# A nanobody against a bacterial YCII-related domain-containing protein

The starting design was a 126-residue nanobody set against a helical face and neighbouring strand of a bacterial YCII-related domain-containing protein. All structures and binding outcomes here were computed, and none was tested experimentally.

Target: MYTIVLRFTERRADAARWMEGHKAWLRQGFDDGVFLLAGSLHPQAGGAVLAHGEDRDALAGRVAADPFVAQGVVQAEILEITPSRTDARLAFLAGSAHA

Starting design: QVQLVESGGALVQPGGSLRLSCAASGFISGIRVMRWYRQAPGKEREWVAAIVYYNDRKTYEDSVKGRFTISRDDARNTVYLQMNSLKPEDTAVYYCAALYLKPLGGGGRYTLRTHWGQGTQVTVSS

Computed backbone of the complex, before any changes:
């Protein structure tokens, strides 16, 4: 699974231009079953996304397709996590960690 | 790690055409987006076009839409900017820039970082 941090850059003023494409990108990620959560970074420093179900190269390609990332509105950092323990509500994240 | 070399800049008459090339070498497997920018004398560098490798999505700045086309040739690790119907206001140094996946130290951490080419001069003069 992955934590994706999207921090605003000095090009933050361009966000309005690319916002519709960014929202469509978020919707596609949820519709594909890859995104689990999206939210804002406090205090208004950008956004964060939790993702699962793709390898690193596929996920990096997906993240780069975000218009905010592609246009430099945000800087992306990706943390790759191998789940070892979960709350019962998130047990599906540990399902691929057998064998 | 990544090197980008632009070429194809020239002096052309208004209405003319040019094709710019951006050849990538070094650590190219991490490239996720290629962009073209331009900078006219005394102005800030402005975005022109982008191609997203994941889904082949192409986007353009409004003033070049319909006249410029971005494309890629994966066999040659090269991205092109085809510029048609050139105008004097297209005069600038044109830069390519790669957004590439870079590992951060300690493992399990990655960022998408921009690397710039050196630029190629395009002059559109009557």
């Amino acid at each position: 699974m992955y934590t994706i941090v999207l921090r605003f850059t000095e090009r933050r003023a361009d966000a309005a231009r690319w916002m519709e494409g960014h929202k469509a990108w978020l919707r596609q990620g949820f519709d594909d079953g890859v995104f689990l959560l999206a939210g804002s970074l406090h205090p208004q420093a950008g956004g964060a996304v939790l993702a699962h179900g793709e390898d690193r190269d596929a996920l990096a390609g997906r993240v780069a397709a975000d218009p905010f990332v592609a246009q430099g509105v945000v800087q992306a950092e990706i943390l790759e996590i191998t789940p070892s323990r979960t709350d019962a509500r998130l047990a599906f994240l540990a399902g691929s960690a057998h064998a | 790690q990544v090197q980008l070399v632009e070429s194809g800049g020239a002096l052309v008459q208004p209405g003319g055409s040019l094709r710019l090339s951006c050849a990538a070498s070094g650590f190219i497997s991490g490239i996720r987006v290629m962009r073209w920018y331009r900078q006219a004398p005394g102005k800030e560098r402005e975005w022109v076009a982008a191609i997203v490798y994941y889904n082949d999505r192409k986007t353009y700045e409004d003033s070049v839409k319909g006249r410029f086309t971005i494309s890629r040739d994966d066999a040659r690790n090269t991205v092109y900017l085809q510029m048609n119907s050139l105008k004097p206001e297209d005069t600038a140094v044109y830069y390519c820039a790669a957004l590439y996946l870079k590992p951060l130290g300690g493992g399990g951490r990655y960022t998408l970082r921009t690397h710039w080419g050196q630029g190629t001069q395009v002059t559109v003069s009557s």

Numbering runs sequentially along each chain, not by an antibody scheme, and all mutations are in the binder. CDR1 and CDR2 lay over the target's helical stretch from Asp57 to Ala70, while framework Trp47 rested on target Trp18 and Gln71. CDR3 ran along the target strand from Gln75 to Glu80, pairing with its backbone.

## The helical face and adjoining strand

Round 1 tried Val33Phe + Arg109Tyr. Val33 had rested on target Ala64 and Ala70, while Arg109 had formed a salt bridge with target Glu77 and touched Leu79. Our model suggested that the pair greatly hindered recognition of the target. No reliable pose emerged, so crowding at position 33 and loss of the salt bridge were only possible explanations.

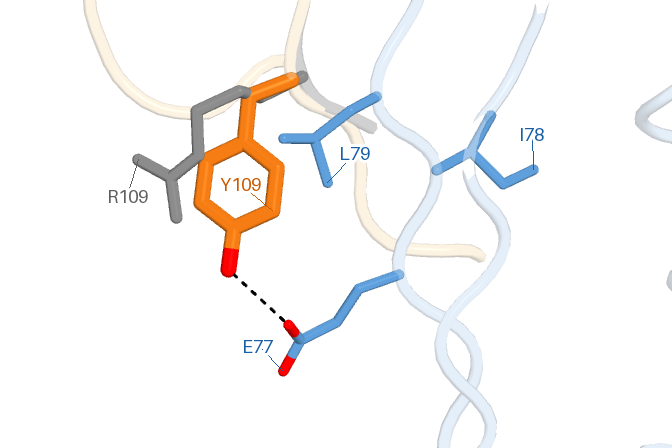
Arg109Tyr by target Glu77, Ile78 and Leu79, with the old side chain gray, the new one orange and target residues blue. Dashes in these pictures mark polar contacts in a single prediction; the discussion ignores those that don't recur across predictions.

Round 2 tried Tyr54His + Thr59Arg. Tyr54 had covered target Gly61, Arg62 and Ala65, and Thr59 had grazed target Gln71. Predicted affinity sank far below the running best. The binder shifted, with His54 hydrogen-bonding to target Asp55 and Arg59 approaching target Arg62. Charge repulsion may have contributed, as may the loss of Arg32 and Val33 packing against target Ala64.

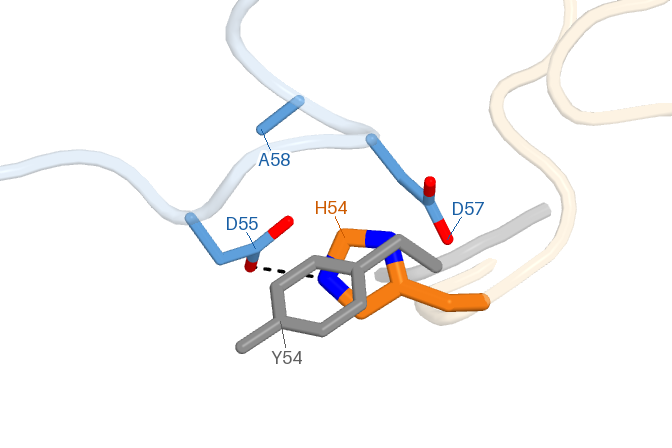
Tyr54His by target Asp55, Asp57 and Ala58, with the old binder laid onto the new pose.

Round 3 tried Leu99Asn + Tyr110Thr. Leu99 had touched target Val69. Tyr110 had lain against target Arg56, hydrogen-bonded to it, and paired backbones with target Ile78. Relative to the running best, the mutations were predicted to strongly disfavor complex formation. The variant could not be placed confidently, perhaps because the smaller polar side chains offered too little packing surface.

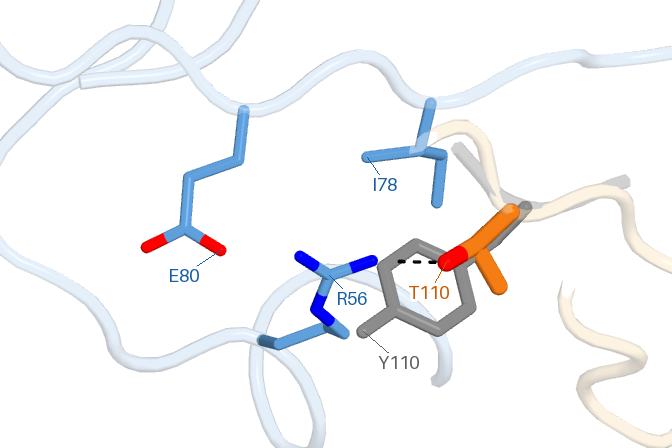
Tyr110Thr by target Arg56, Ile78 and Glu80.

Round 4 tried Arg35Glu + Leu112Gly. Arg35 had hydrogen-bonded to the backbone of target Val69 and Ala70. Leu112 had sat on target Val63 and Ala64, its backbone bonding to target Gln75. Modelled binding trailed the running best by far, and the pose was uncertain. Glutamate cannot donate arginine's hydrogen bonds and glycine has no side chain to bury, so either could have been responsible.

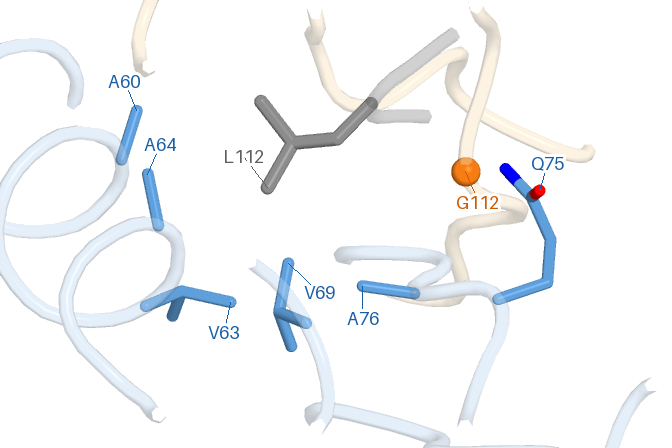
Leu112Gly by target Val63, Ala64 and Gln75, with the variant laid onto the earlier pose.

Round 5 tried Ala50Ser + Val52Ile. Ala50 had brushed target Gln71, and Val52 had rested on target Ala65. In this binder, the pair reduced predicted binding. Ser50 made no lasting contact, while Ile52 additionally reached target Gly61. Nearby contacts rearranged, including loss of the Arg35 bond to target Ala70, which suggested a disturbed fit.

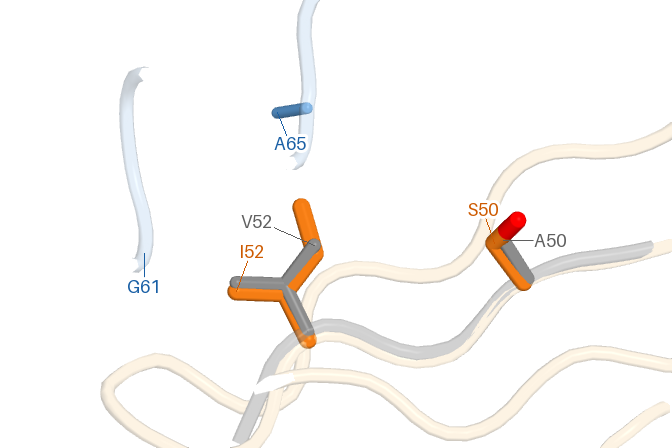
Val52Ile + Ala50Ser with target Gly61 and Ala65, the old binder laid onto the new pose.

Round 6 tried Arg32Tyr + Arg113Glu. Arg32 had formed a salt bridge with target Asp57 and touched Ala60 and Ala64, while Arg113 had no stable contact. After these mutations, computed affinity was higher, and the variant replaced the starting design as the running best. Tyr32 covered target Ala60, Gly61 and Ala64, and Glu113 only skimmed target Gln75. These small helix residues plausibly offered a flat seat for a ring, although neither mutation was tested alone.

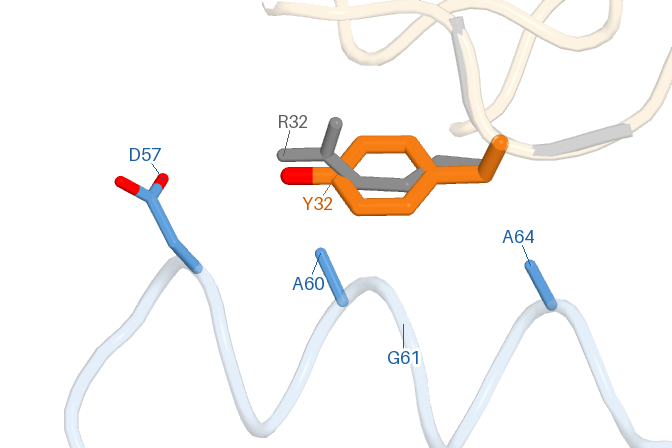
Arg32Tyr by target Asp57, Ala60, Gly61 and Ala64.

## CDR3 and the neighbouring loops

Round 7 tried Val33Ser + Thr59Ile + Tyr110Asn. Val33 had touched target Ala64 and Ala70, Thr59 had hydrogen-bonded to target Gln71, and Tyr110 had engaged target Arg56 and Ile78. Our model suggested that the trio severely hindered recognition. With no dependable pose, lost packing and a lost hydroxyl could only be suspected as causes.

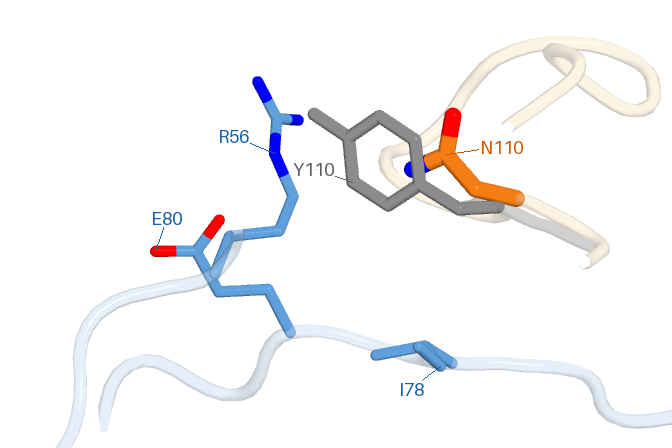
Tyr110Asn by target Arg56, Ile78 and Glu80.

Round 8 tried Arg57Trp + Leu101Thr + Thr111Ile. Arg57 had grazed target Pro67, Leu101 had rested on target Ala60, and Thr111 had hydrogen-bonded to target Gln75 and the Ala76 backbone. Predicted affinity fell below the running best. Trp57 met target Trp18 and Pro67, and Ile111 met target Glu77. However, Thr101 scarcely reached target Ala60 and Leu112 left target Val63, so losses on the helix may have outweighed the gains.

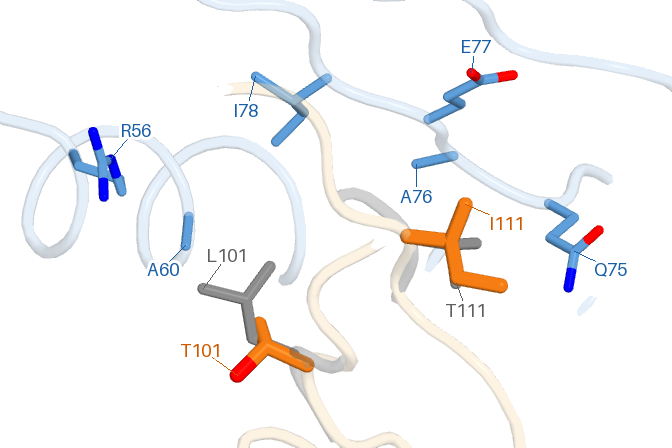
Thr111Ile + Leu101Thr by target Ala60, Gln75, Ala76 and Glu77.

Round 9 tried Tyr32Pro + Leu101Tyr. Both old residues had touched target Ala60, with Tyr32 also covering target Gly61 and Ala64. Against the running best, the pair seemed to strongly disfavor complex formation in the model. No trustworthy pose resulted. Proline may have distorted CDR1, or tyrosine may have been too bulky at position 101.

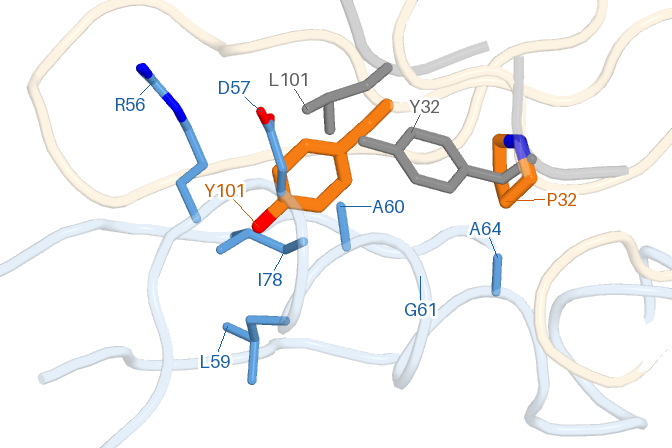
Tyr32Pro + Leu101Tyr by target Arg56, Ala60, Gly61 and Ala64, with the variant laid onto the earlier pose.

Round 10 tried Gly108Ser + Glu113Tyr. Gly108 had paired backbones with target Glu80, and Glu113 had skimmed target Gln75. Computed binding lagged far behind the running best. Ser108 lost that hydrogen bond and only brushed target Ile78 to Glu80, while Tyr113 stayed marginal. Glycine may have allowed a loop shape suited to the strand.

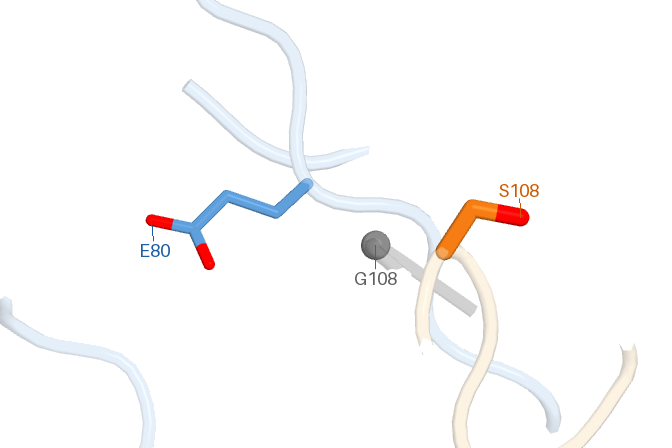
Gly108Ser by target Glu80.

Round 11 tried Tyr32Val + Gly108Arg, replacing the ring over target Ala60, Gly61 and Ala64 and the glycine paired with target Glu80. In this binder, the pair sharply reduced predicted binding. Arg108 kept the backbone bond, adding a salt bridge to target Glu80 and a hydrogen bond to target Thr82. Val32 reached only target Ala60, Val33 and Arg35 lost target Ala70, and Trp47 lost target Trp18. The new polar contacts apparently could not compensate.

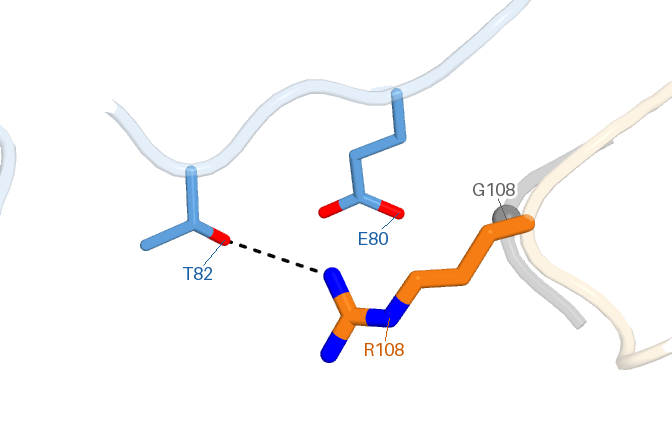
Gly108Arg by target Glu80 and Thr82.

## CDR2 and the strand edge

Round 12 tried Asn55Gly + Thr59Ile. Asn55 had lightly touched target Ala65, and Thr59 had hydrogen-bonded to target Gln71. After the mutations, expected affinity was lower. Neither new residue held a contact, and Val33 lost target Ala70. Removing the threonine hydroxyl was a plausible cost, though glycine might also have loosened CDR2.

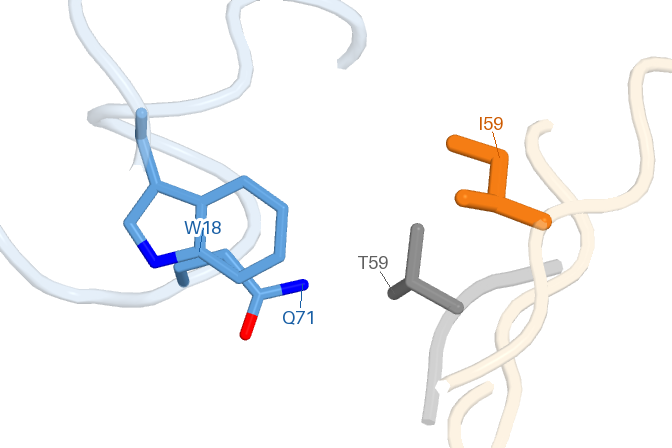
Thr59Ile by target Trp18 and Gln71.

Round 13 tried Tyr54Arg + Tyr110Trp. Tyr54 had covered target Gly61, Arg62 and Ala65, and Tyr110 had hydrogen-bonded to target Arg56 and the Ile78 backbone. Relative to the running best, the pair was predicted to favor complex formation, and both mutations were carried forward. Trp110 gave up the bond to target Arg56 but kept the backbone pairing and spread across target Arg56, Ile78 and Glu80. Arg54 lay against the like-charged target Arg62, so the broader ring seemed the likelier benefit, though it was not isolated.

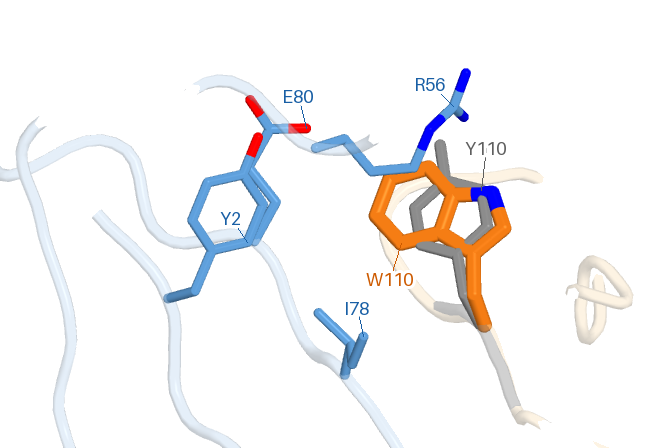
Tyr110Trp by target Tyr2, Arg56, Ile78 and Glu80.

Round 14 tried Met34Ala + Gly106Asp + Thr111Ile. Only Thr111 had made steady contacts, bonding to target Gln75 and the Ala76 backbone. Modelled binding surpassed that of the running best, and all three mutations were kept. Ile111 leaned on target Gln75 and Leu101 gained target Arg56, while Ala34 and Asp106 held no contact. Some contacts with target Arg17 and Val69 disappeared. These changes did not clearly explain the gain, and Thr111Ile had also been part of the setback in round 8.

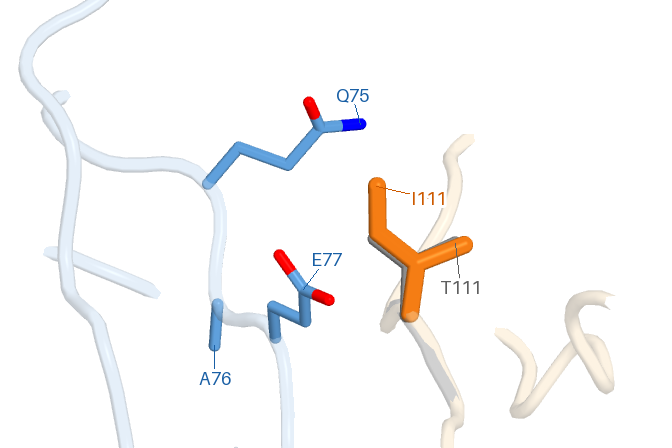
Thr111Ile by target Gln75, Ala76 and Glu77.

## Between helix and strand

Round 15 tried Arg57Asp + Leu101Val. Arg57 had hydrogen-bonded to the backbone of target Ala65, and Leu101 had touched target Arg56 and Ala60. In this binder, the pair reduced predicted binding. Asp57 had no stable partner and Val101 hardly reached target Ala60, suggesting a missing hydrogen-bond donor, insufficient reach, or both.

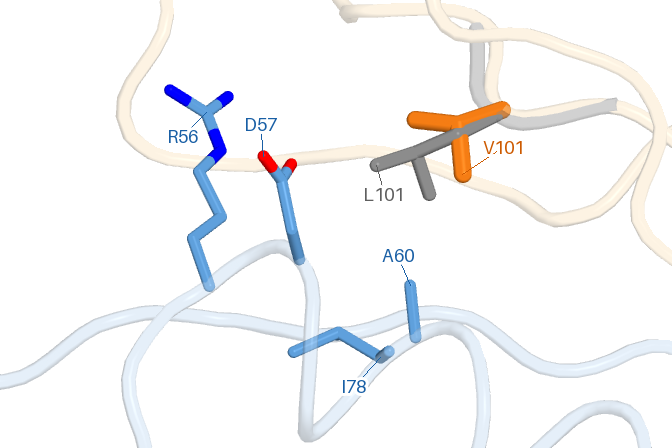
Leu101Val by target Arg56, Asp57, Ala60 and Ile78.

Round 16 tried Val33Tyr + Arg35Gln + Ile111Leu. Val33 had sat on target Ala64 and Ala70, Arg35 had bonded to the target Ala70 backbone, and Ile111 had touched target Gln75. Our model suggested that the trio greatly hindered recognition. Leu111 touched target Gln75 and Glu77, but Tyr33 kept only target Ala70 and Gln35 lost the hydrogen bond. Trp47 also left target Trp18 and Gln71, so that side of the binder may have been unseated.

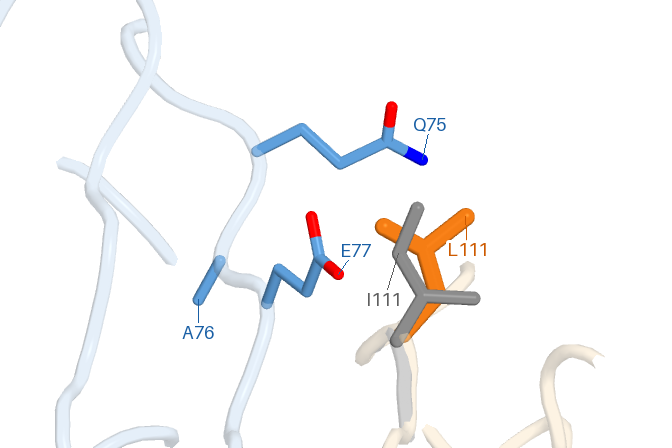
Ile111Leu by target Gln75, Ala76 and Glu77.

## The whole interface

The overall best design came from round 14 and carried Arg32Tyr + Met34Ala + Tyr54Arg + Gly106Asp + Tyr110Trp + Thr111Ile + Arg113Glu. Its predicted binding was far better than the start's, with a confidently modelled interface.

Final design: QVQLVESGGALVQPGGSLRLSCAASGFISGIYVARWYRQAPGKEREWVAAIVYRNDRKTYEDSVKGRFTISRDDARNTVYLQMNSLKPEDTAVYYCAALYLKPLGDGGRWILETHWGQGTQVTVSS

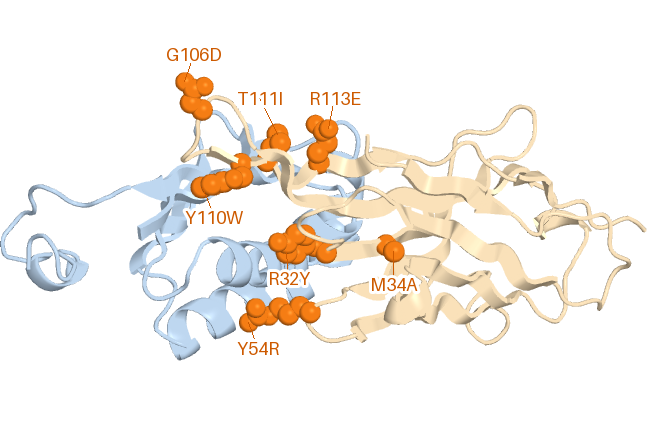
The final complex, with the target pale blue, the binder pale orange and side chains that differ from the start as orange spheres.

On the target's helical face, the predictions favored an aromatic ring at binder position 32, compact valines at 33 and 52, and leucines at 99, 101 and 112. Arg35 and Arg57 supplied hydrogen bonds to the target backbone, while Trp47 and Thr59 engaged target Trp18 and Gln71. Along the strand, they favored backbone pairing through Gly108, a large aromatic at 110 and Leu112, with Arg109 facing target Glu77 and isoleucine accepted at 111.

The predictions disfavored variants with small polar residues at 110, aromatics or serine at 33, shorter or bulkier residues at 101, or replacements of Arg35, Thr59 or Gly108. Because mutations always came in groups, these preferences remain inferences. Overall, the models favored broader packing on the existing footprint over new contacts that came at the expense of the helical face.